A binder for this site on the fibronectin type-III domain of human Tenascin-R faces a mixed chemical problem. It must cover nonpolar side chains on a set of strands and their neighbouring loops, while the polar groups among them need either water or a hydrogen-bonding partner.

Target sequence: APKNLRVGSRTATSLDLEWDNSEAEVQEYKVVYSTLAGEQYHEVLVPRGIGPTTRATLTDLVPGTEYGVGISAVMNSQQSVPATMNARTELD

Starting nanobody (VHH): QLQLVESGGGLVQAGGSMRLSCAASGTIVLFVMGWHRQAPGKQRELVAKIRRSTPDYDDSVKGRFTISRDNTKNTVYLQMNSLKVEDTAVYYCAAAFLTGDRWDYWGQGTQVTVSS

Predicted starting complex, target first:
Amino acid sequence: APKNLRVGSRTATSLDLEWDNSEAEVQEYKVVYSTLAGEQYHEVLVPRGIGPTTRATLTDLVPGTEYGVGISAVMNSQQSVPATMNARTELD
Amino acid sequence: QLQLVESGGGLVQAGGSMRLSCAASGTIVLFVMGWHRQAPGKQRELVAKIRRSTPDYDDSVKGRFTISRDNTKNTVYLQMNSLKVEDTAVYYCAAAFLTGDRWDYWGQGTQVTVSS
Repeated sequence: APKNLRVGSRTATSLDLEWDNSEAEVQEYKVVYSTLAGEQYHEVLVPRGIGPTTRATLTDLVPGTEYGVGISAVMNSQQSVPATMNARTELD
Repeated sequence: QLQLVESGGGLVQAGGSMRLSCAASGTIVLFVMGWHRQAPGKQRELVAKIRRSTPDYDDSVKGRFTISRDNTKNTVYLQMNSLKVEDTAVYYCAAAFLTGDRWDYWGQGTQVTVSS
């Protein structure tokens, strides 16, 4: 599983995510997110970043809204157990 | 590491009702949540699952059992009505990330015993 999942900067419509890279064999991650009601569900594949961490920016989010975020390492079409967190966008 | 803890099991007479709860230690909105059961001497079987707001049931419980979730409380429920002796089993809460075919997280189980 990806480690140390955290939110960097945020706005009313975006969340910047960062996590520590998994083993070198892991070359991509699946990032998923939705509101707690299950709305605005999205899945994206994010290539492994160069260096110790990988980043992704979630966009077009609803202001003042709590999202569930999950990130799993993808290897040979199989997913690791995810790292998960809640994060809230800023108010508008 | 998502932790799941079931509660609400016990002894009930046939025809009765019981509600199971599953408390999760973290966010569940991105998981398919499910209830499985294992009767003595049998393999564990999926009873009900819910992806987002869409439930799916094993035919043996359809119309009698209702799965639901409250993502703000990180809790999943199983309402069991018209219980039968054959519903006697240990009931387990489980979680699968996204729509995956792999149940990665399991609770310890709660015993449901239906007496005639």

All structures and outcomes here are computed predictions, untested by experiment. Numbering runs sequentially along each chain and follows no antibody scheme.

At the start, the binder's CDR1 sets L30 against target V32, Y33, Y41, G68 and V69, while binder T27 hydrogen-bonds to target N86. CDR2 contributes R52, which rests on target Y41, and CDR3 contributes F97, L98, R102 and Y105. Each trial makes a substitution in the best design so far.

## Trial 1: F97->I

Does F97->I improve predicted binding?

Result: No, it makes it worse. The CDR3 phenylalanine touches target V32, G70, S72 and P82, whereas isoleucine reaches only P82. The shorter, branched side chain probably covers this surface less well, so F97 stays.

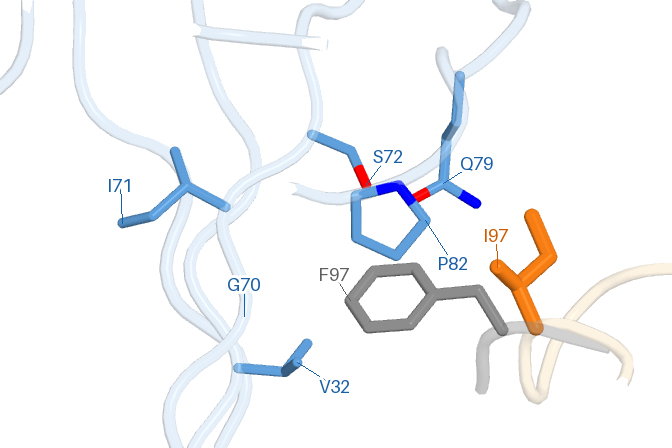
F97->I near target V32, G70, S72 and P82, with the old side chain gray, the new one orange and target residues blue. Dashes in these pictures mark polar contacts in a single prediction; the text goes by what most predictions agree on, which may be fewer bonds.

## Trial 2: F97->Y

Claim: F97->Y is predicted to bind better than the best design so far. Agree or disagree?

Result: Agree, it is predicted to bind far better, and Y97 is carried forward. Tyrosine keeps the ring and adds a hydroxyl, yet of phenylalanine's contacts it retains only target P82. Binder T27 gains packing against target T84 and M85, while binder L30 and F31 lose some contacts. These changes do not readily explain so large a gain.

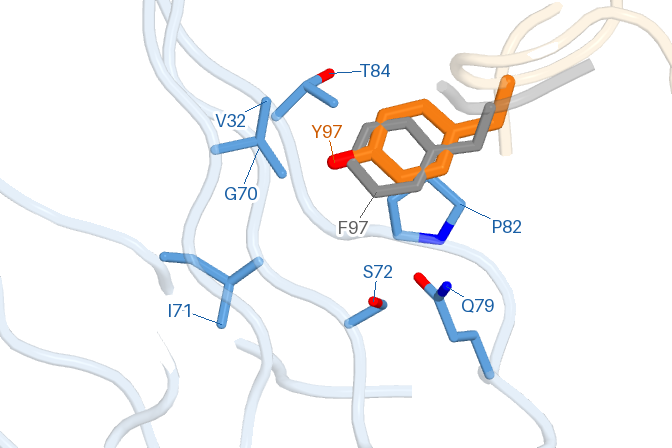
F97->Y near target V32, G70, S72 and P82.

## Trial 3: Y97->T

Would you keep Y97->T or drop it?

Result: Drop it; predicted binding suffers greatly. The ring that lies against target P82 is gone, and the binder can no longer be placed reliably. Threonine also has a hydroxyl, which suggests that this group is insufficient without the ring's size and reach.

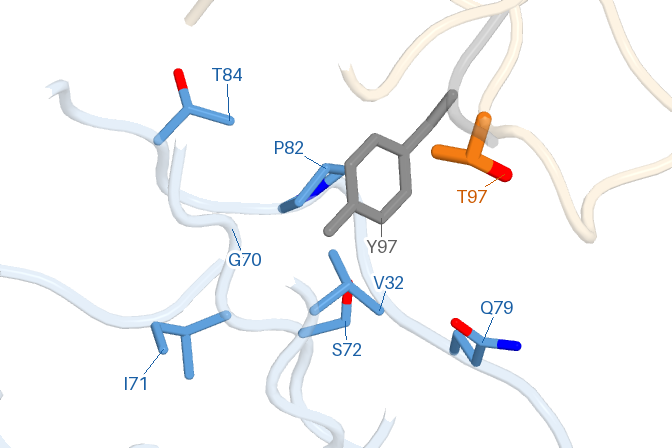
Y97->T near target G70, S72 and P82.

## Trial 4: R51->Y

Can R51->Y beat the best design so far in predicted binding?

Result: Yes, it can, and Y51 is kept. In CDR2, R51 has no stable target contact, while tyrosine just grazes target Y41. The backbone of binder V29 now hydrogen-bonds to that same residue, and binder L30 packs against it. Binder Y97 also gains a hydrogen bond to the backbone of target G70. The benefit may come mostly from settling the surrounding interface.

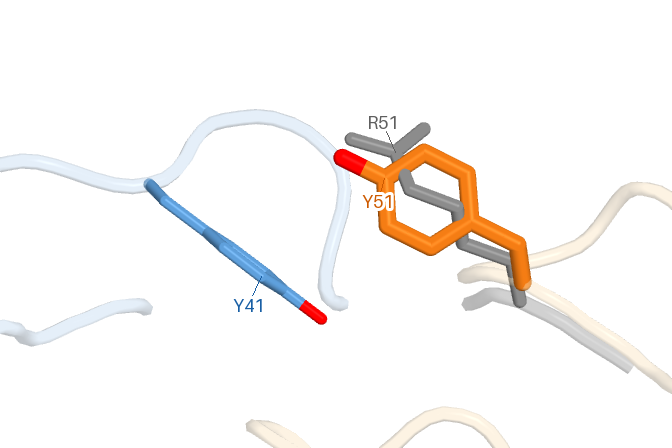
R51->Y beside target Y41.

## Trial 5: R52->K

Would R52->K change how strongly the nanobody is predicted to bind?

Result: Yes, it is predicted to bind far more weakly, so R52 stays. Lysine preserves the positive charge and the packing on target Y41, but binder V29 and L30 lose their contacts with that tyrosine. Arginine's flat guanidinium group may help hold this cluster together in a way that charge alone cannot.

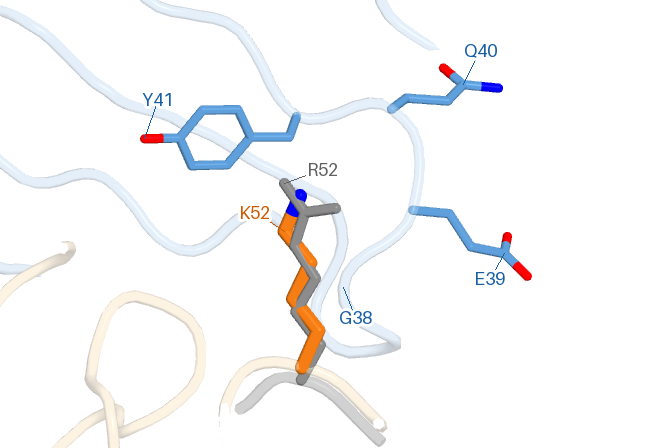
R52->K beside target G38, E39, Q40 and Y41.

## Trial 6: Y97->D

Is the Y97->D variant predicted to be a poorer binder than the best design so far?

Result: Yes, a far poorer one, and it is dropped. Y97 packs against target G70 and P82 and hydrogen-bonds to the G70 backbone. With aspartate, no dependable bound arrangement emerges. A short, charged side chain is probably costly to strip of water on this largely nonpolar patch.

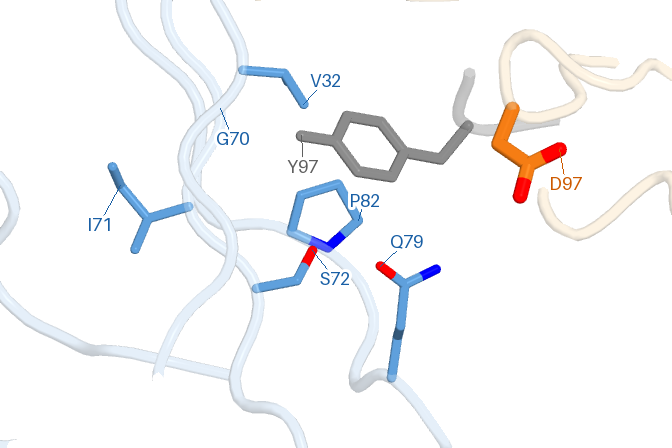
Y97->D near target V32, G70 and P82.

## Trial 7: L30->Q

Does L30->Q make the nanobody a better predicted binder?

Result: No, a much worse one, so L30 stays. This CDR1 leucine nestles among target V32, Y33, Y41 and V69, and the glutamine variant's position on the target is uncertain. Its amide would likely lack good hydrogen-bonding partners in such greasy surroundings.

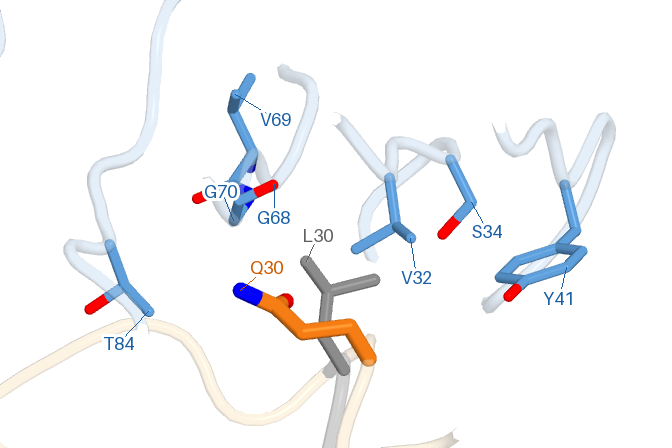
L30->Q among target V32, Y41, G68 and V69.

## Trial 8: T27->W

Claim: T27->W improves predicted binding over the best design so far. Agree or disagree?

Result: Disagree; modelled binding is far worse, and T27 stays. The CDR1 hydrogen bond to target N86 disappears, and the binder shifts as tryptophan settles on target V32, Y33, L36, G68 and V69, largely the patch used by binder L30. New contacts form with target A37 and G38, but binder V29 loses target L36 and Y41, and L30 also loses Y41. The bulky ring seems to win its contacts by displacing a better arrangement.

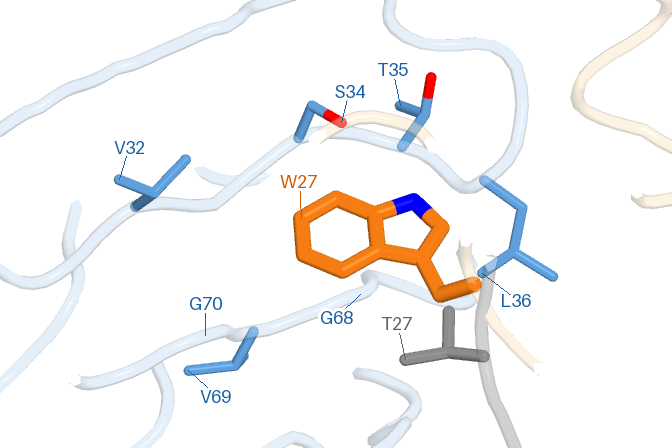
T27->W near target V32, L36, G68 and V69.

## Trial 9: R102->T

Should R102->T be kept or dropped?

Result: Drop it; predicted binding suffers. In CDR3, R102 only brushes target Q79, and threonine makes no lasting target contact. Arginine's reach may be useful, though so faint a contact does not fully explain the loss.

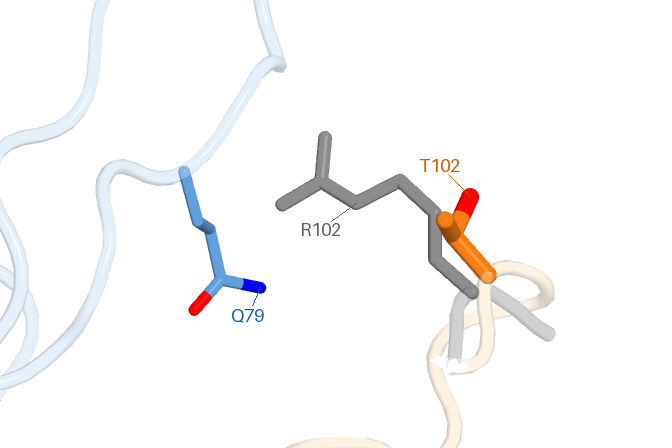
R102->T near target Q79.

## Trial 10: Y97->F

Can the Y97->F variant be expected to out-bind the best design so far?

Result: No, it is predicted to fall far short, and Y97 stays. Phenylalanine touches target V32, G70 and P82 but has no hydroxyl to bond to the G70 backbone. Binder V29 also loses its hydrogen bond to target Y41. Gains elsewhere, binder F31 with target P82 and binder R102 with target Q79, apparently do not compensate.

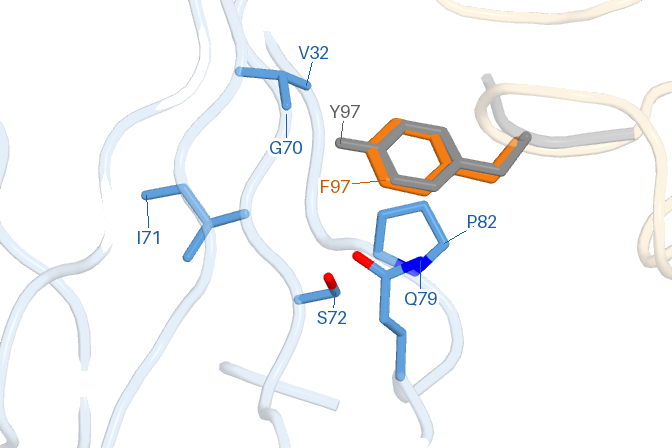
Y97->F near target V32, G70, Q79 and P82.

## Trial 11: V32->T

Would V32->T, in the binder's CDR1, make any difference to predicted binding?

Result: Yes, it strengthens it, and T32 is carried forward. Neither valine nor the similarly shaped, more polar threonine contacts the target consistently. Elsewhere, binder T27 gains packing on target M85, binder Y51 on target Y41, and binder R52 hydrogen-bonds to the backbone of target G38. The effect is presumably indirect, perhaps an adjustment of the binding loops.

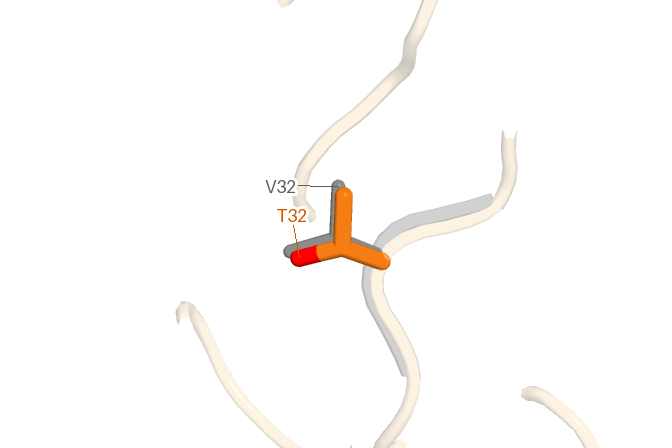
Binder V32->T, with no target residue close enough to be drawn.

## Trial 12: Y97->F

With binder T32 in place, does Y97->F give a poorer predicted binder?

Result: Yes, a much poorer one, so Y97 stays. Phenylalanine again packs on target V32, G70 and P82 and forfeits the hydrogen bond to G70. Binder T27 loses target T84 and M85, and framework residue N71 loses its packing on target L36. The repeated result points to the hydroxyl, the only difference between the two side chains.

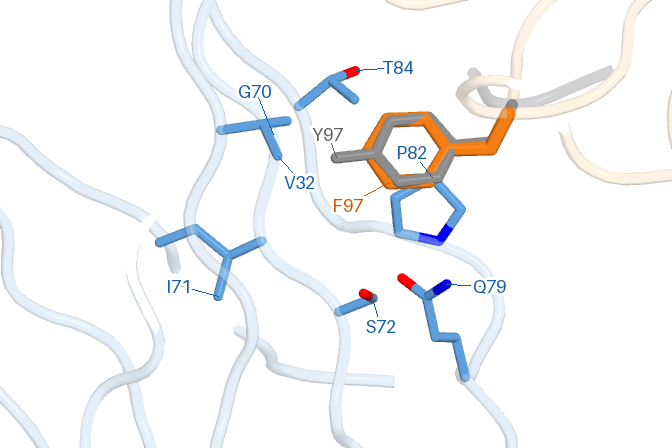
Y97->F near target V32, G70, P82 and T84.

## Trial 13: Y97->V

Does Y97->V strengthen modelled binding?

Result: No, it weakens it greatly and is dropped. Valine still touches target P82 but cannot hydrogen-bond to target G70. Binder T27 loses target T84 and M85, and binder V29 loses its bond to target Y41. Nonpolar contact with the proline appears insufficient by itself.

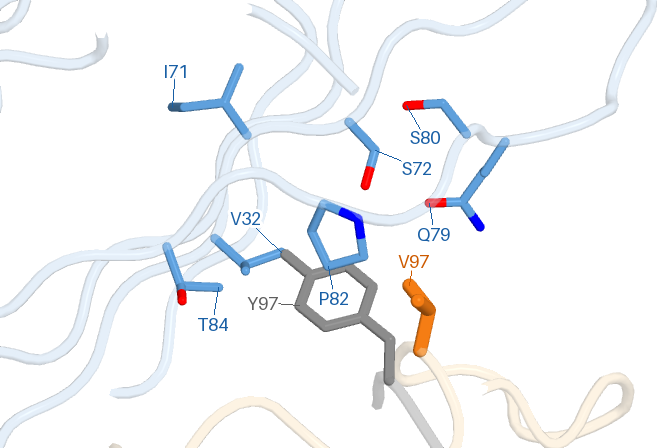
Y97->V near target V32, S72, P82 and T84.

## Trial 14: R52->N

Claim: R52->N is predicted to out-bind the best design so far. Agree or disagree?

Result: Disagree; it is predicted to bind worse, and R52 stays. Arginine rests on target Y41 and hydrogen-bonds to the backbone of target G38 and E39. Asparagine touches G38 and Y41 but bonds to Y41 instead. The longer arginine seems better suited to engaging this loop's backbone.

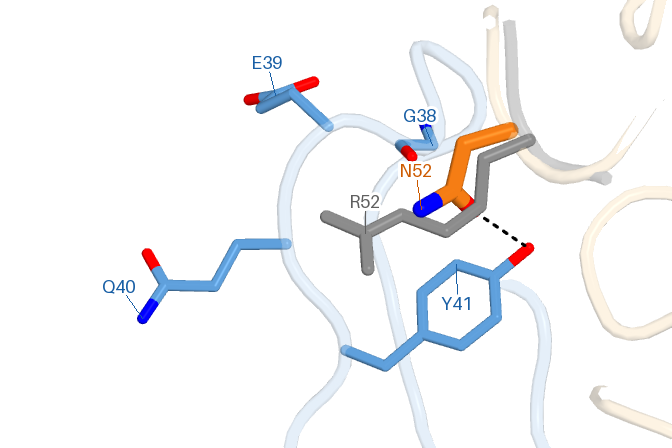
R52->N beside target G38, E39, Q40 and Y41.

## Trial 15: L30->Y

Would you keep the L30->Y variant or drop it?

Result: Drop it; computed binding suffers badly. Leucine fits against target V32, Y33, Y41, G68 and V69, whereas tyrosine yields no trustworthy placement of the binder. The ring may be too large or its hydroxyl too polar. Together with glutamine, this suggests a preference for a medium-sized nonpolar side chain.

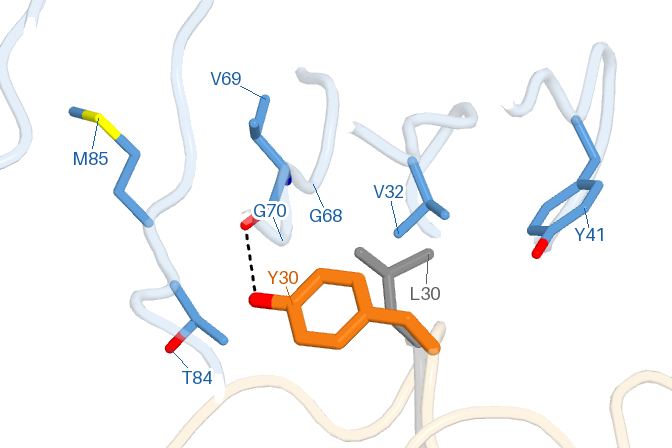
L30->Y among target V32, Y41, G68 and V69.

## Trial 16: Y51->A

Can Y51->A surpass the best design so far in predicted binding?

Result: No, it falls far short, and Y51 stays. Alanine loses the packing on target Y41. Binder V29 loses its bond to that residue, and binder L30 loses both target Y33 and Y41. This largely mirrors R51->Y and suggests that the ring braces the cluster around target Y41.

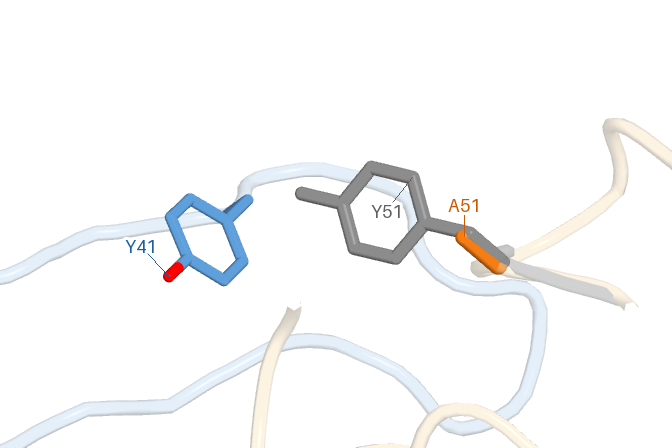
Y51->A beside target Y41.

## The final design

The best design overall carries V32->T + R51->Y + F97->Y and is predicted to bind far better than the start, with a confidently modelled interface.

Final sequence: QLQLVESGGGLVQAGGSMRLSCAASGTIVLFTMGWHRQAPGKQRELVAKIYRSTPDYDDSVKGRFTISRDNTKNTVYLQMNSLKVEDTAVYYCAAAYLTGDRWDYWGQGTQVTVSS

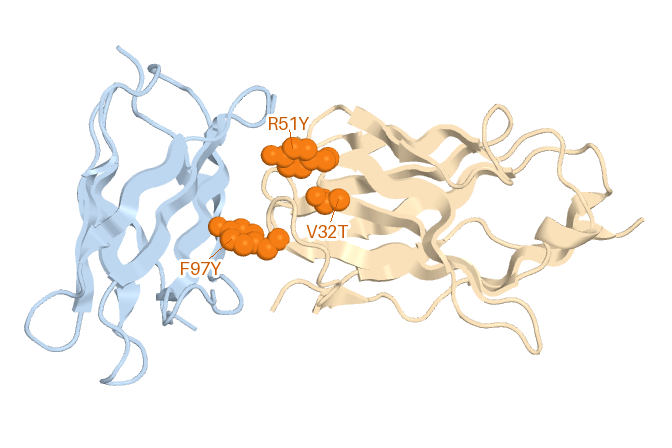
The whole final complex, with the target pale blue, the binder pale orange and the side chains that differ from the start as orange spheres.

## What this target wants

On the strands, the predictions favor tyrosine at binder position 97, packing on target P82 and hydrogen-bonding to the backbone of target G70. They favor leucine at binder position 30 for the nonpolar patch around target V32 and V69, and the small, polar threonine at position 27 beside target N86.

Around target Y41, they favor tyrosine at binder position 51 and arginine at 52, which also bonds to the backbone of target G38 and E39. Threonine at binder position 32 seems to help indirectly, and arginine is preferred to threonine at 102, near target Q79.

The predictions argue against removing the ring or hydroxyl at binder position 97, placing polar or bulky residues at 30, putting a large ring at 27, and shortening 51 or 52. Even conservative substitutions, such as lysine for R52 or phenylalanine for Y97, carry a large predicted cost.